The starting design is an 85-residue minibinder set against the ATP-binding protein of an ABC transporter from the TACK group of archaea. Every structure and outcome described here is computed, not measured.

Target: MSAILELRSLSAFYDKAQVLFDVDMMVRRGELVAVLGRNGVGKTTLLKAIMGIEVTKTGKVFFDGHEITNLPTHRIASLGIAYVPDYTGLIPGIKVADNLRLAVGSKRLDLQLAKQVYPQIEELLERRADTLSGGERKIVAVIRALMMRPKLVLLDEPTEGVSPVIASKIYSMLADMKERGMSLLVVEQGTRFSQITQLADRALIMVNGRIVYEGSRDKVLSEIETVRSLIALG

Starting design: MEEFDLSPEGFIKLIKEFLKVQKELDEEGFTEEAIKKVYKKYGKKMLNVLKELREYFKKKGELNFDMAPAYDLIEILLEVFEKVE

Folding the sequences together gives this model.
Amino acid sequence: MSAILELRSLSAFYDKAQVLFDVDMMVRRGELVAVLGRNGVGKTTLLKAIMGIEVTKTGKVFFDGHEITNLPTHRIASLGIAYVPDYTGLIPGIKVADNLRLAVGSKRLDLQLAKQVYPQIEELLERRADTLSGGERKIVAVIRALMMRPKLVLLDEPTEGVSPVIASKIYSMLADMKERGMSLLVVEQGTRFSQITQLADRALIMVNGRIVYEGSRDKVLSEIETVRSLIALG
Amino acid sequence: MEEFDLSPEGFIKLIKEFLKVQKELDEEGFTEEAIKKVYKKYGKKMLNVLKELREYFKKKGELNFDMAPAYDLIEILLEVFEKVE
């Protein structure tokens, strides 16, 4: 019921170029929210603006009852936000297990939790991250975020470029993370509409740096042609 | 993209040195006593590794989102190591 993330009139700029225009939205505790739109509409910038990466912004960002608008990225992450970028962020010259260990800092690395969410992780732990396939890297990036024990996970097109089988596994992992009490904000291309709407509690549609539609799963399904039309506008 | 003070190979080398300490503390516990014991084992070389990594993470804001727990641990280790120094 209460919001874990709230954006109030958020605008974002790369130097002089405005990419987000007065975005208002929230993510509730334990909620999975999907933001859909075509490439280039501002989905990545939305996540970067929340994390304080690369962009300047106006408006306000609140997380877990605290204003985080002007905090540096590492402080935002330390409050309990994990970010899974469209690139995976794994350190290529070290083992998968070591990438996971770095994510926990002074806490114990809970490999049993990792195995519960993705049992095949056991086969990857001793491999160097640079030997993984693209799909394997996407999965490990999600597991790395899980190891941080976050309150909120931001995911940037976590299923882009992966097979349908891998995409299904990633969505199952996100569902499991939500069931464990995490809140999730997932940005995806419109081509993932059918899959993500089965998972998400609410869907938002972004066009030209603005949120132009918001609906619960039931509302989206009852207005499915309108939603598909908005996604196509891009 | 910002140009780094460290080469990618240099960063990985420092991270591997840090991981030795992190793995040992994972087994011993993250207490001040265990941290002091680790400092006696690895000495001033590890202090320098931690200082370089801290500066690297301060300069590379994007990398801090994945490495925030490691960064926080580096700060804790430096605080204890500098008391012993």

The binder meets the target mainly through two helices. Helix 2 follows the target surface from I91 to G105, forming salt bridges with the target's D98 and R101. Helix 5 runs from the target's I53 and H74 across to R144 and M148, and both helices touch the target's L102. Mutations are always in the binder, and each variant is built on the running best and compared with it.

The first variant combines F65Q, A70L and D72E. In the starting design, F65 rests on the target's I53, Y83 and P85, A70 on its L102, and D72 hydrogen-bonds to its S78. The calculation strongly disfavors the variant and finds no reliable placement for it. Polarity at 65 or bulk at 70 could be responsible, but the mutations are not separated.

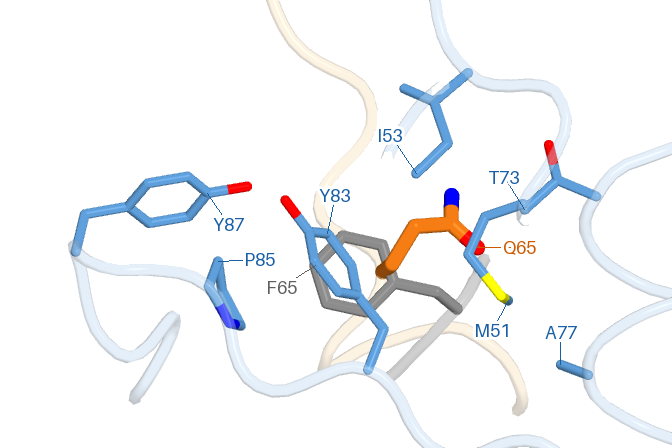
F65Q near the target's I53, Y83 and P85, with the old side chain gray, the new one orange and target residues blue. These views use one predicted model apiece and draw its polar contacts as dashes; a bond that most other predictions lack is treated as absent in the text.

I12R, D66E and L73E alter residues that touch the target's G93, R144 and G105–S106, respectively. This set is also strongly disfavored. Although E66 gains a salt bridge with the target's R144, the binder's Q22 loses its hydrogen bonds to the target backbone. Replacing two hydrophobic side chains with charged ones may cost more than the bridge returns.

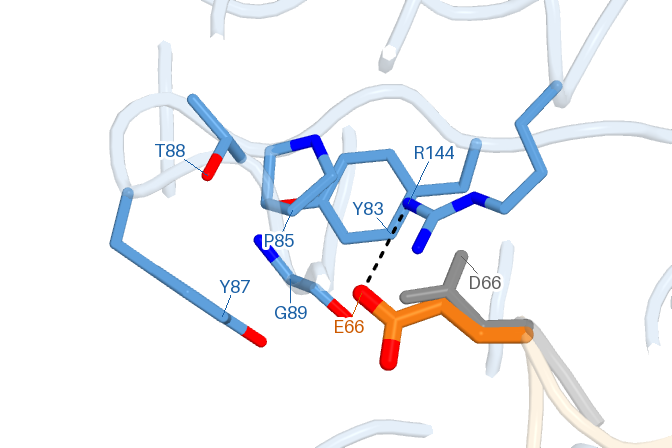
D66E beside the target's G89 and R144.

F18Y, F30V and F65M change the phenylalanines lying against the target's L102, S106 and I53–Y83–P85 patch. The calculation disfavors the result. Y18 and V30 keep their partners, while M65 trades the target's P85 for M51 and T73. These contacts do not single out a cause.

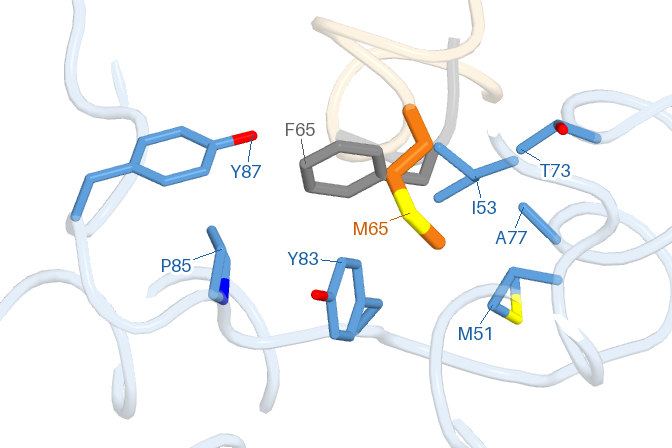
F65M among the target's M51, I53, T73, Y83 and P85.

M67E replaces a methionine nestled against the target's I91 and L102. On its own, it is strongly disfavored. The glutamate makes no lasting contact, and the binder's neighboring N64, F65 and P69 each lose a partner. A carboxylate probably cannot shed its water to enter this hydrophobic site.

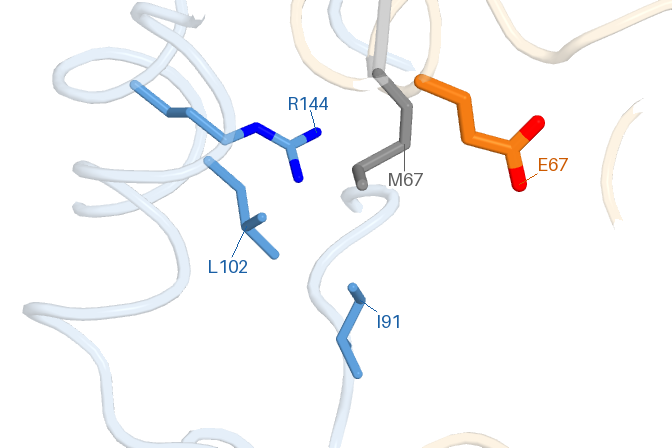
M67E with the target's I91, L102 and R144.

Y71L removes an aromatic ring that leans on the target's H74. The calculation is indifferent, and the tyrosine stays. Leucine reaches the same histidine, suggesting that neither the ring nor its hydroxyl is essential.

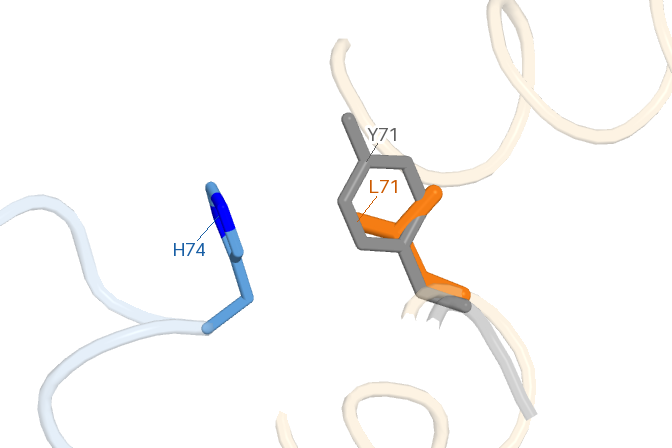
Y71L next to the target's H74.

D26K reverses the charge of an aspartate that forms a salt bridge with the target's R101. The variant is strongly disfavored, with no dependable bound structure. Attraction has likely become repulsion, particularly as the target's K107 and R108 are also nearby.

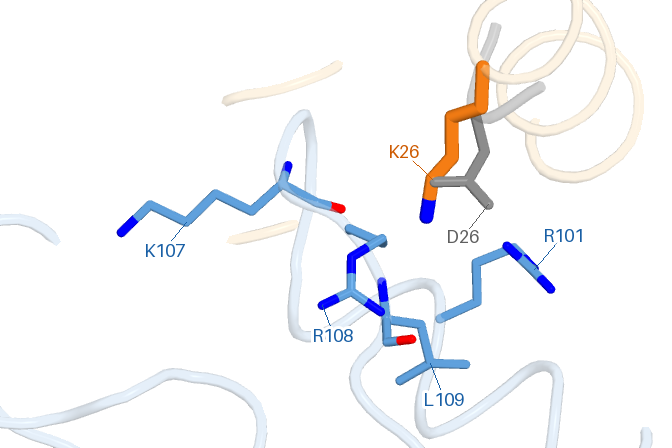
D26K, laid onto the earlier design's pose, near the target's R101, K107 and R108.

D72E, now alone, lengthens the side chain that hydrogen-bonds to the target's S78. It is neither favored nor disfavored, and is not kept. Glutamate preserves the bond, so the site seems to tolerate the extra length. This points to F65Q, A70L or the combination as the trouble in the first variant.

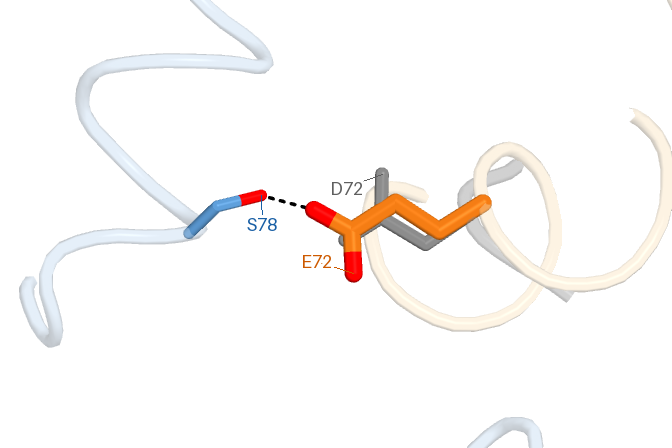
D72E and the target's S78.

D72G instead removes the side chain that reaches the target's S78. The calculation disfavors this mutation. Glycine holds no stable contact with the target, and the cost probably reflects the missing hydrogen bond, perhaps together with a more flexible helix.

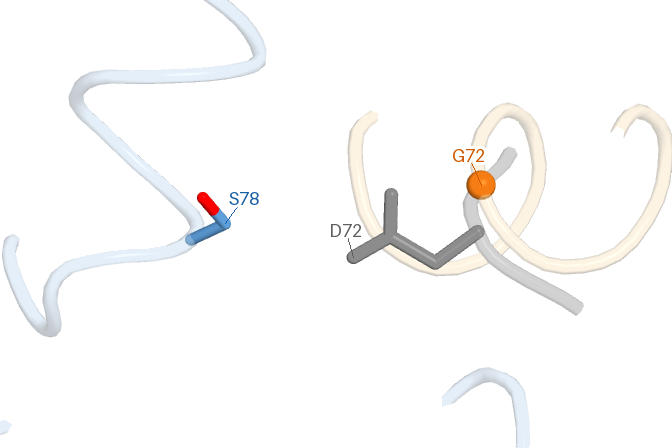
D72G opposite the target's S78.

K23N, E62L and A68F come together. K23 pairs with the target's D98 and lies along R101, E62 touches its I53 near the like-charged E54, and A68 contacts its A77. The trio is strongly disfavored. The binder shifts: F68 reaches the target's A103, R144 and M148, N23 moves to its K107, and L62 only grazes its Y87. The bulky ring and the lost salt bridge may both contribute to the displacement.

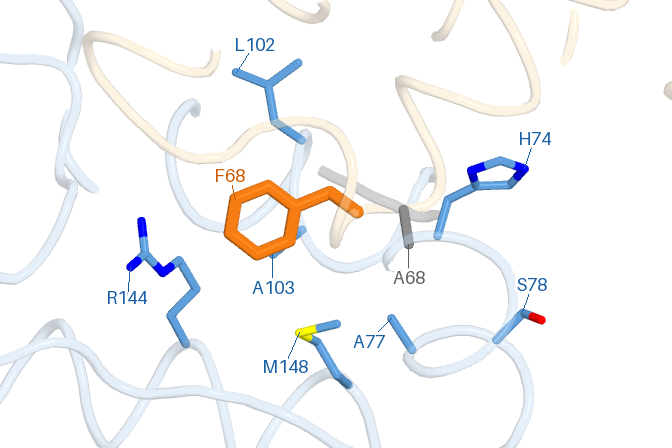
A68F amid the target's A77, A103, R144 and M148.

In the variant carrying F11L, L19Y and Y71F, the original residues contact the target's I91, its D98, R101 and L102, and its H74, respectively. The calculation strongly disfavors it and cannot settle on a binding mode. Since position 71 accepts leucine, suspicion falls on the other two mutations; tyrosine may be too large for position 19.

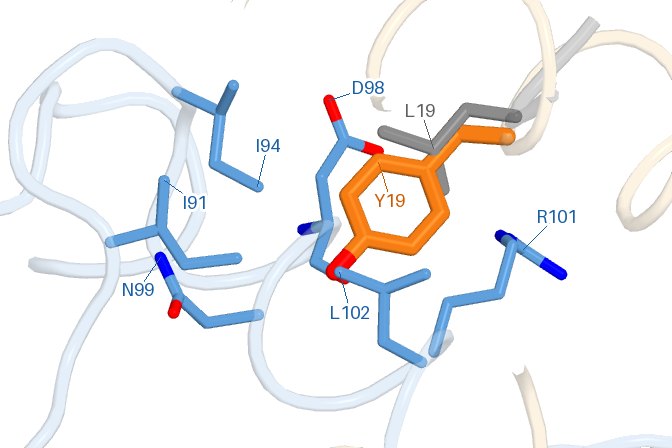
L19Y, laid onto the earlier design's pose, near the target's D98, R101 and L102.

A70G deletes the methyl group resting on the target's L102. It is disfavored. Glycine merely brushes the target's L102 and G105, suggesting that even this small group fills useful space, though alanine may also help by stabilizing the helix.

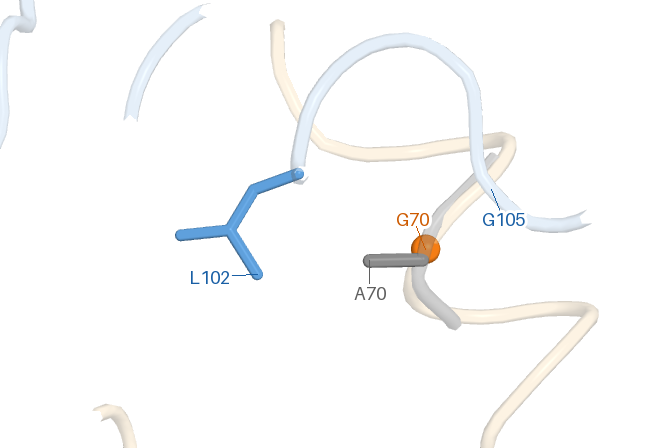
A70G beside the target's L102 and G105.

L19F, K23E and F30I change the leucine against the target's D98, R101 and L102, the lysine paired with its D98, and the ring on its S106. Strongly disfavored by the calculation, this variant has no trustworthy pose. E23 would face a like charge and F19 might crowd its site, but neither effect is isolated.

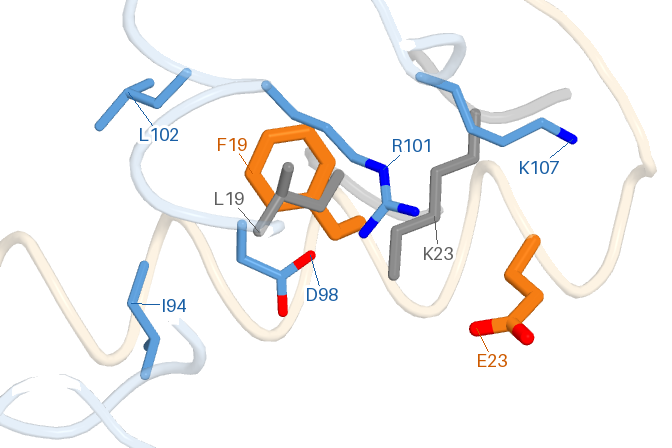
L19F and K23E with the target's I94, D98, R101 and L102.

D72F puts an aromatic ring in place of the hydrogen-bond partner of the target's S78. The calculation strongly disfavors it, and no convincing complex emerges. Because glycine loses the same bond at lower cost, the ring probably adds a steric penalty.

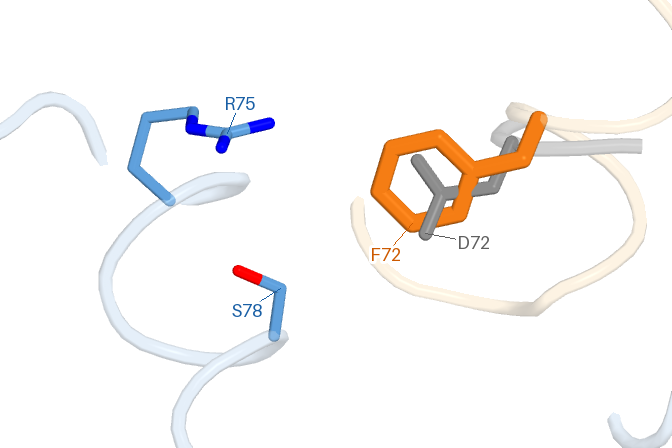
D72F near the target's R75 and S78.

G61P, F65V and D66N act on a glycine that skims the target's T73, the ring on its I53, Y83 and P85, and an aspartate against its R144. The variant is favored by the calculation and becomes the running best. V65 touches the target's I53, T73 and Y83, N66 hydrogen-bonds to its R144, and P61 still only skims its T73. A compact hydrophobic group, the new bond and a stiffer backbone could each help, so the credit belongs to the set.

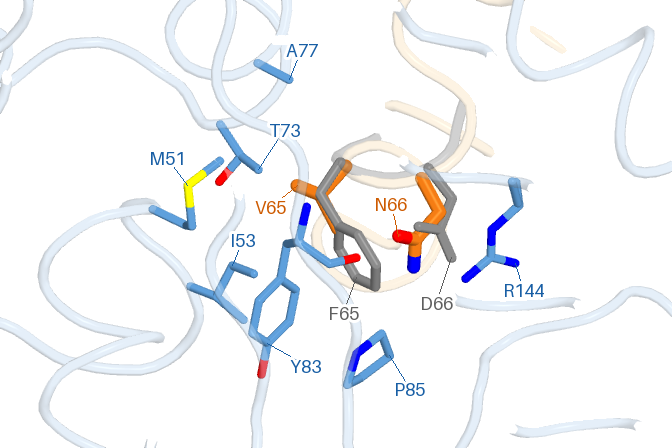
F65V and D66N with the target's I53, T73, Y83 and R144.

I12L exchanges an isoleucine, which now touches the target's P92, for its isomer. The calculation shows no real preference, so I12 remains. Leucine contacts the adjacent G93 of the target, and this loop apparently accommodates either shape.

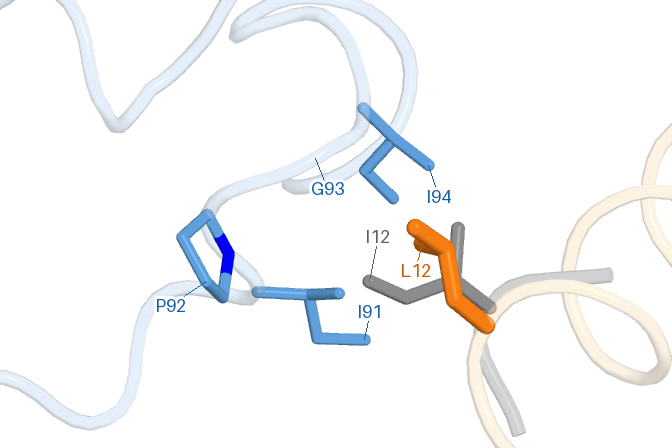
I12L along the target's loop from I91 to I94.

L19N, A68T and D72L replace residues that contact the target's D98 and L102, its H74, and its S78, respectively. Together they are strongly disfavored, leaving the binder's position uncertain. The variant puts a polar group at a largely hydrophobic contact and removes a hydrogen-bonding carboxylate, either of which could account for the result.

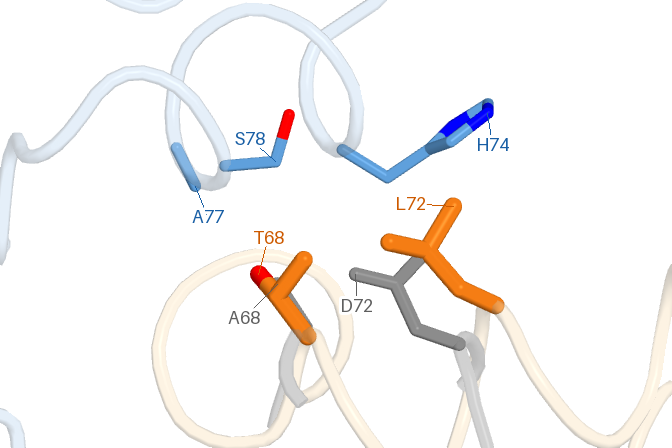
A68T and D72L facing the target's H74, A77 and S78.

D26E extends the acid that forms a salt bridge with the target's R101. The calculation favors it, and it joins the running best. E26 keeps the bridge and also lies against the arginine, so its longer reach seems to fit better. Elsewhere, the binder's F4 gains contact with the target's P92 and R137, which may contribute, while the binder's K23 comes close to the like-charged R101.

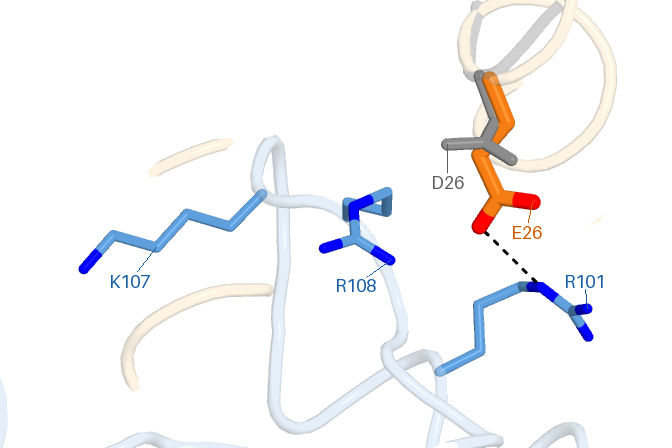
D26E near the target's R101, K107 and R108.

F30I, taken alone, replaces the loop phenylalanine lying on the target's S106. This mutation is disfavored. I30 still touches the serine, but the binder's F4 loses the target's P92 and R137. The broad ring may help set the binder's orientation, although the local contacts do not explain so distant an effect.

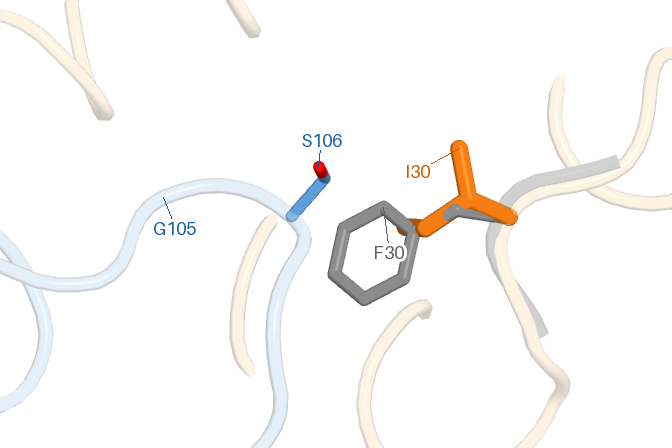
F30I beside the target's G105 and S106.

The best design overall therefore carries D26E, G61P, F65V and D66N. The calculation strongly favors it over the starting design and models its interface with confidence.

Final design: MEEFDLSPEGFIKLIKEFLKVQKELEEEGFTEEAIKKVYKKYGKKMLNVLKELREYFKKKPELNVNMAPAYDLIEILLEVFEKVE

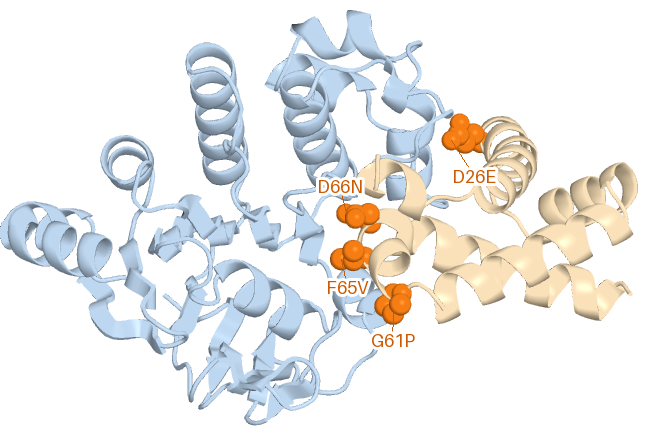
The whole final complex, with the target pale blue, the binder pale orange and the side chains that differ from the start as orange spheres.

For this target, the predictions favor a hydrophobic center bordered by well-matched polar groups. The binder's F18, L19, M67 and A70 surround the target's L102, with a nonpolar side chain preferred at 67 and alanine preferred to glycine at 70. Leucine seems the safest choice at 19, although its replacements appear only in combinations. Around this center, the favored binder offers an acid at 26, preferably glutamate, to the target's R101, aspartate or glutamate at 72 to its S78, and phenylalanine at 30 to its S106. It also retains K23 against the target's D98 and Q22 bonded to the target backbone. P61, V65 and N66 are favored as a group, while binder positions 12 and 71 tolerate leucine. The predictions argue against a negative charge at 67, a positive charge at 26, an aromatic ring at 72, and glycine at 70 or 72.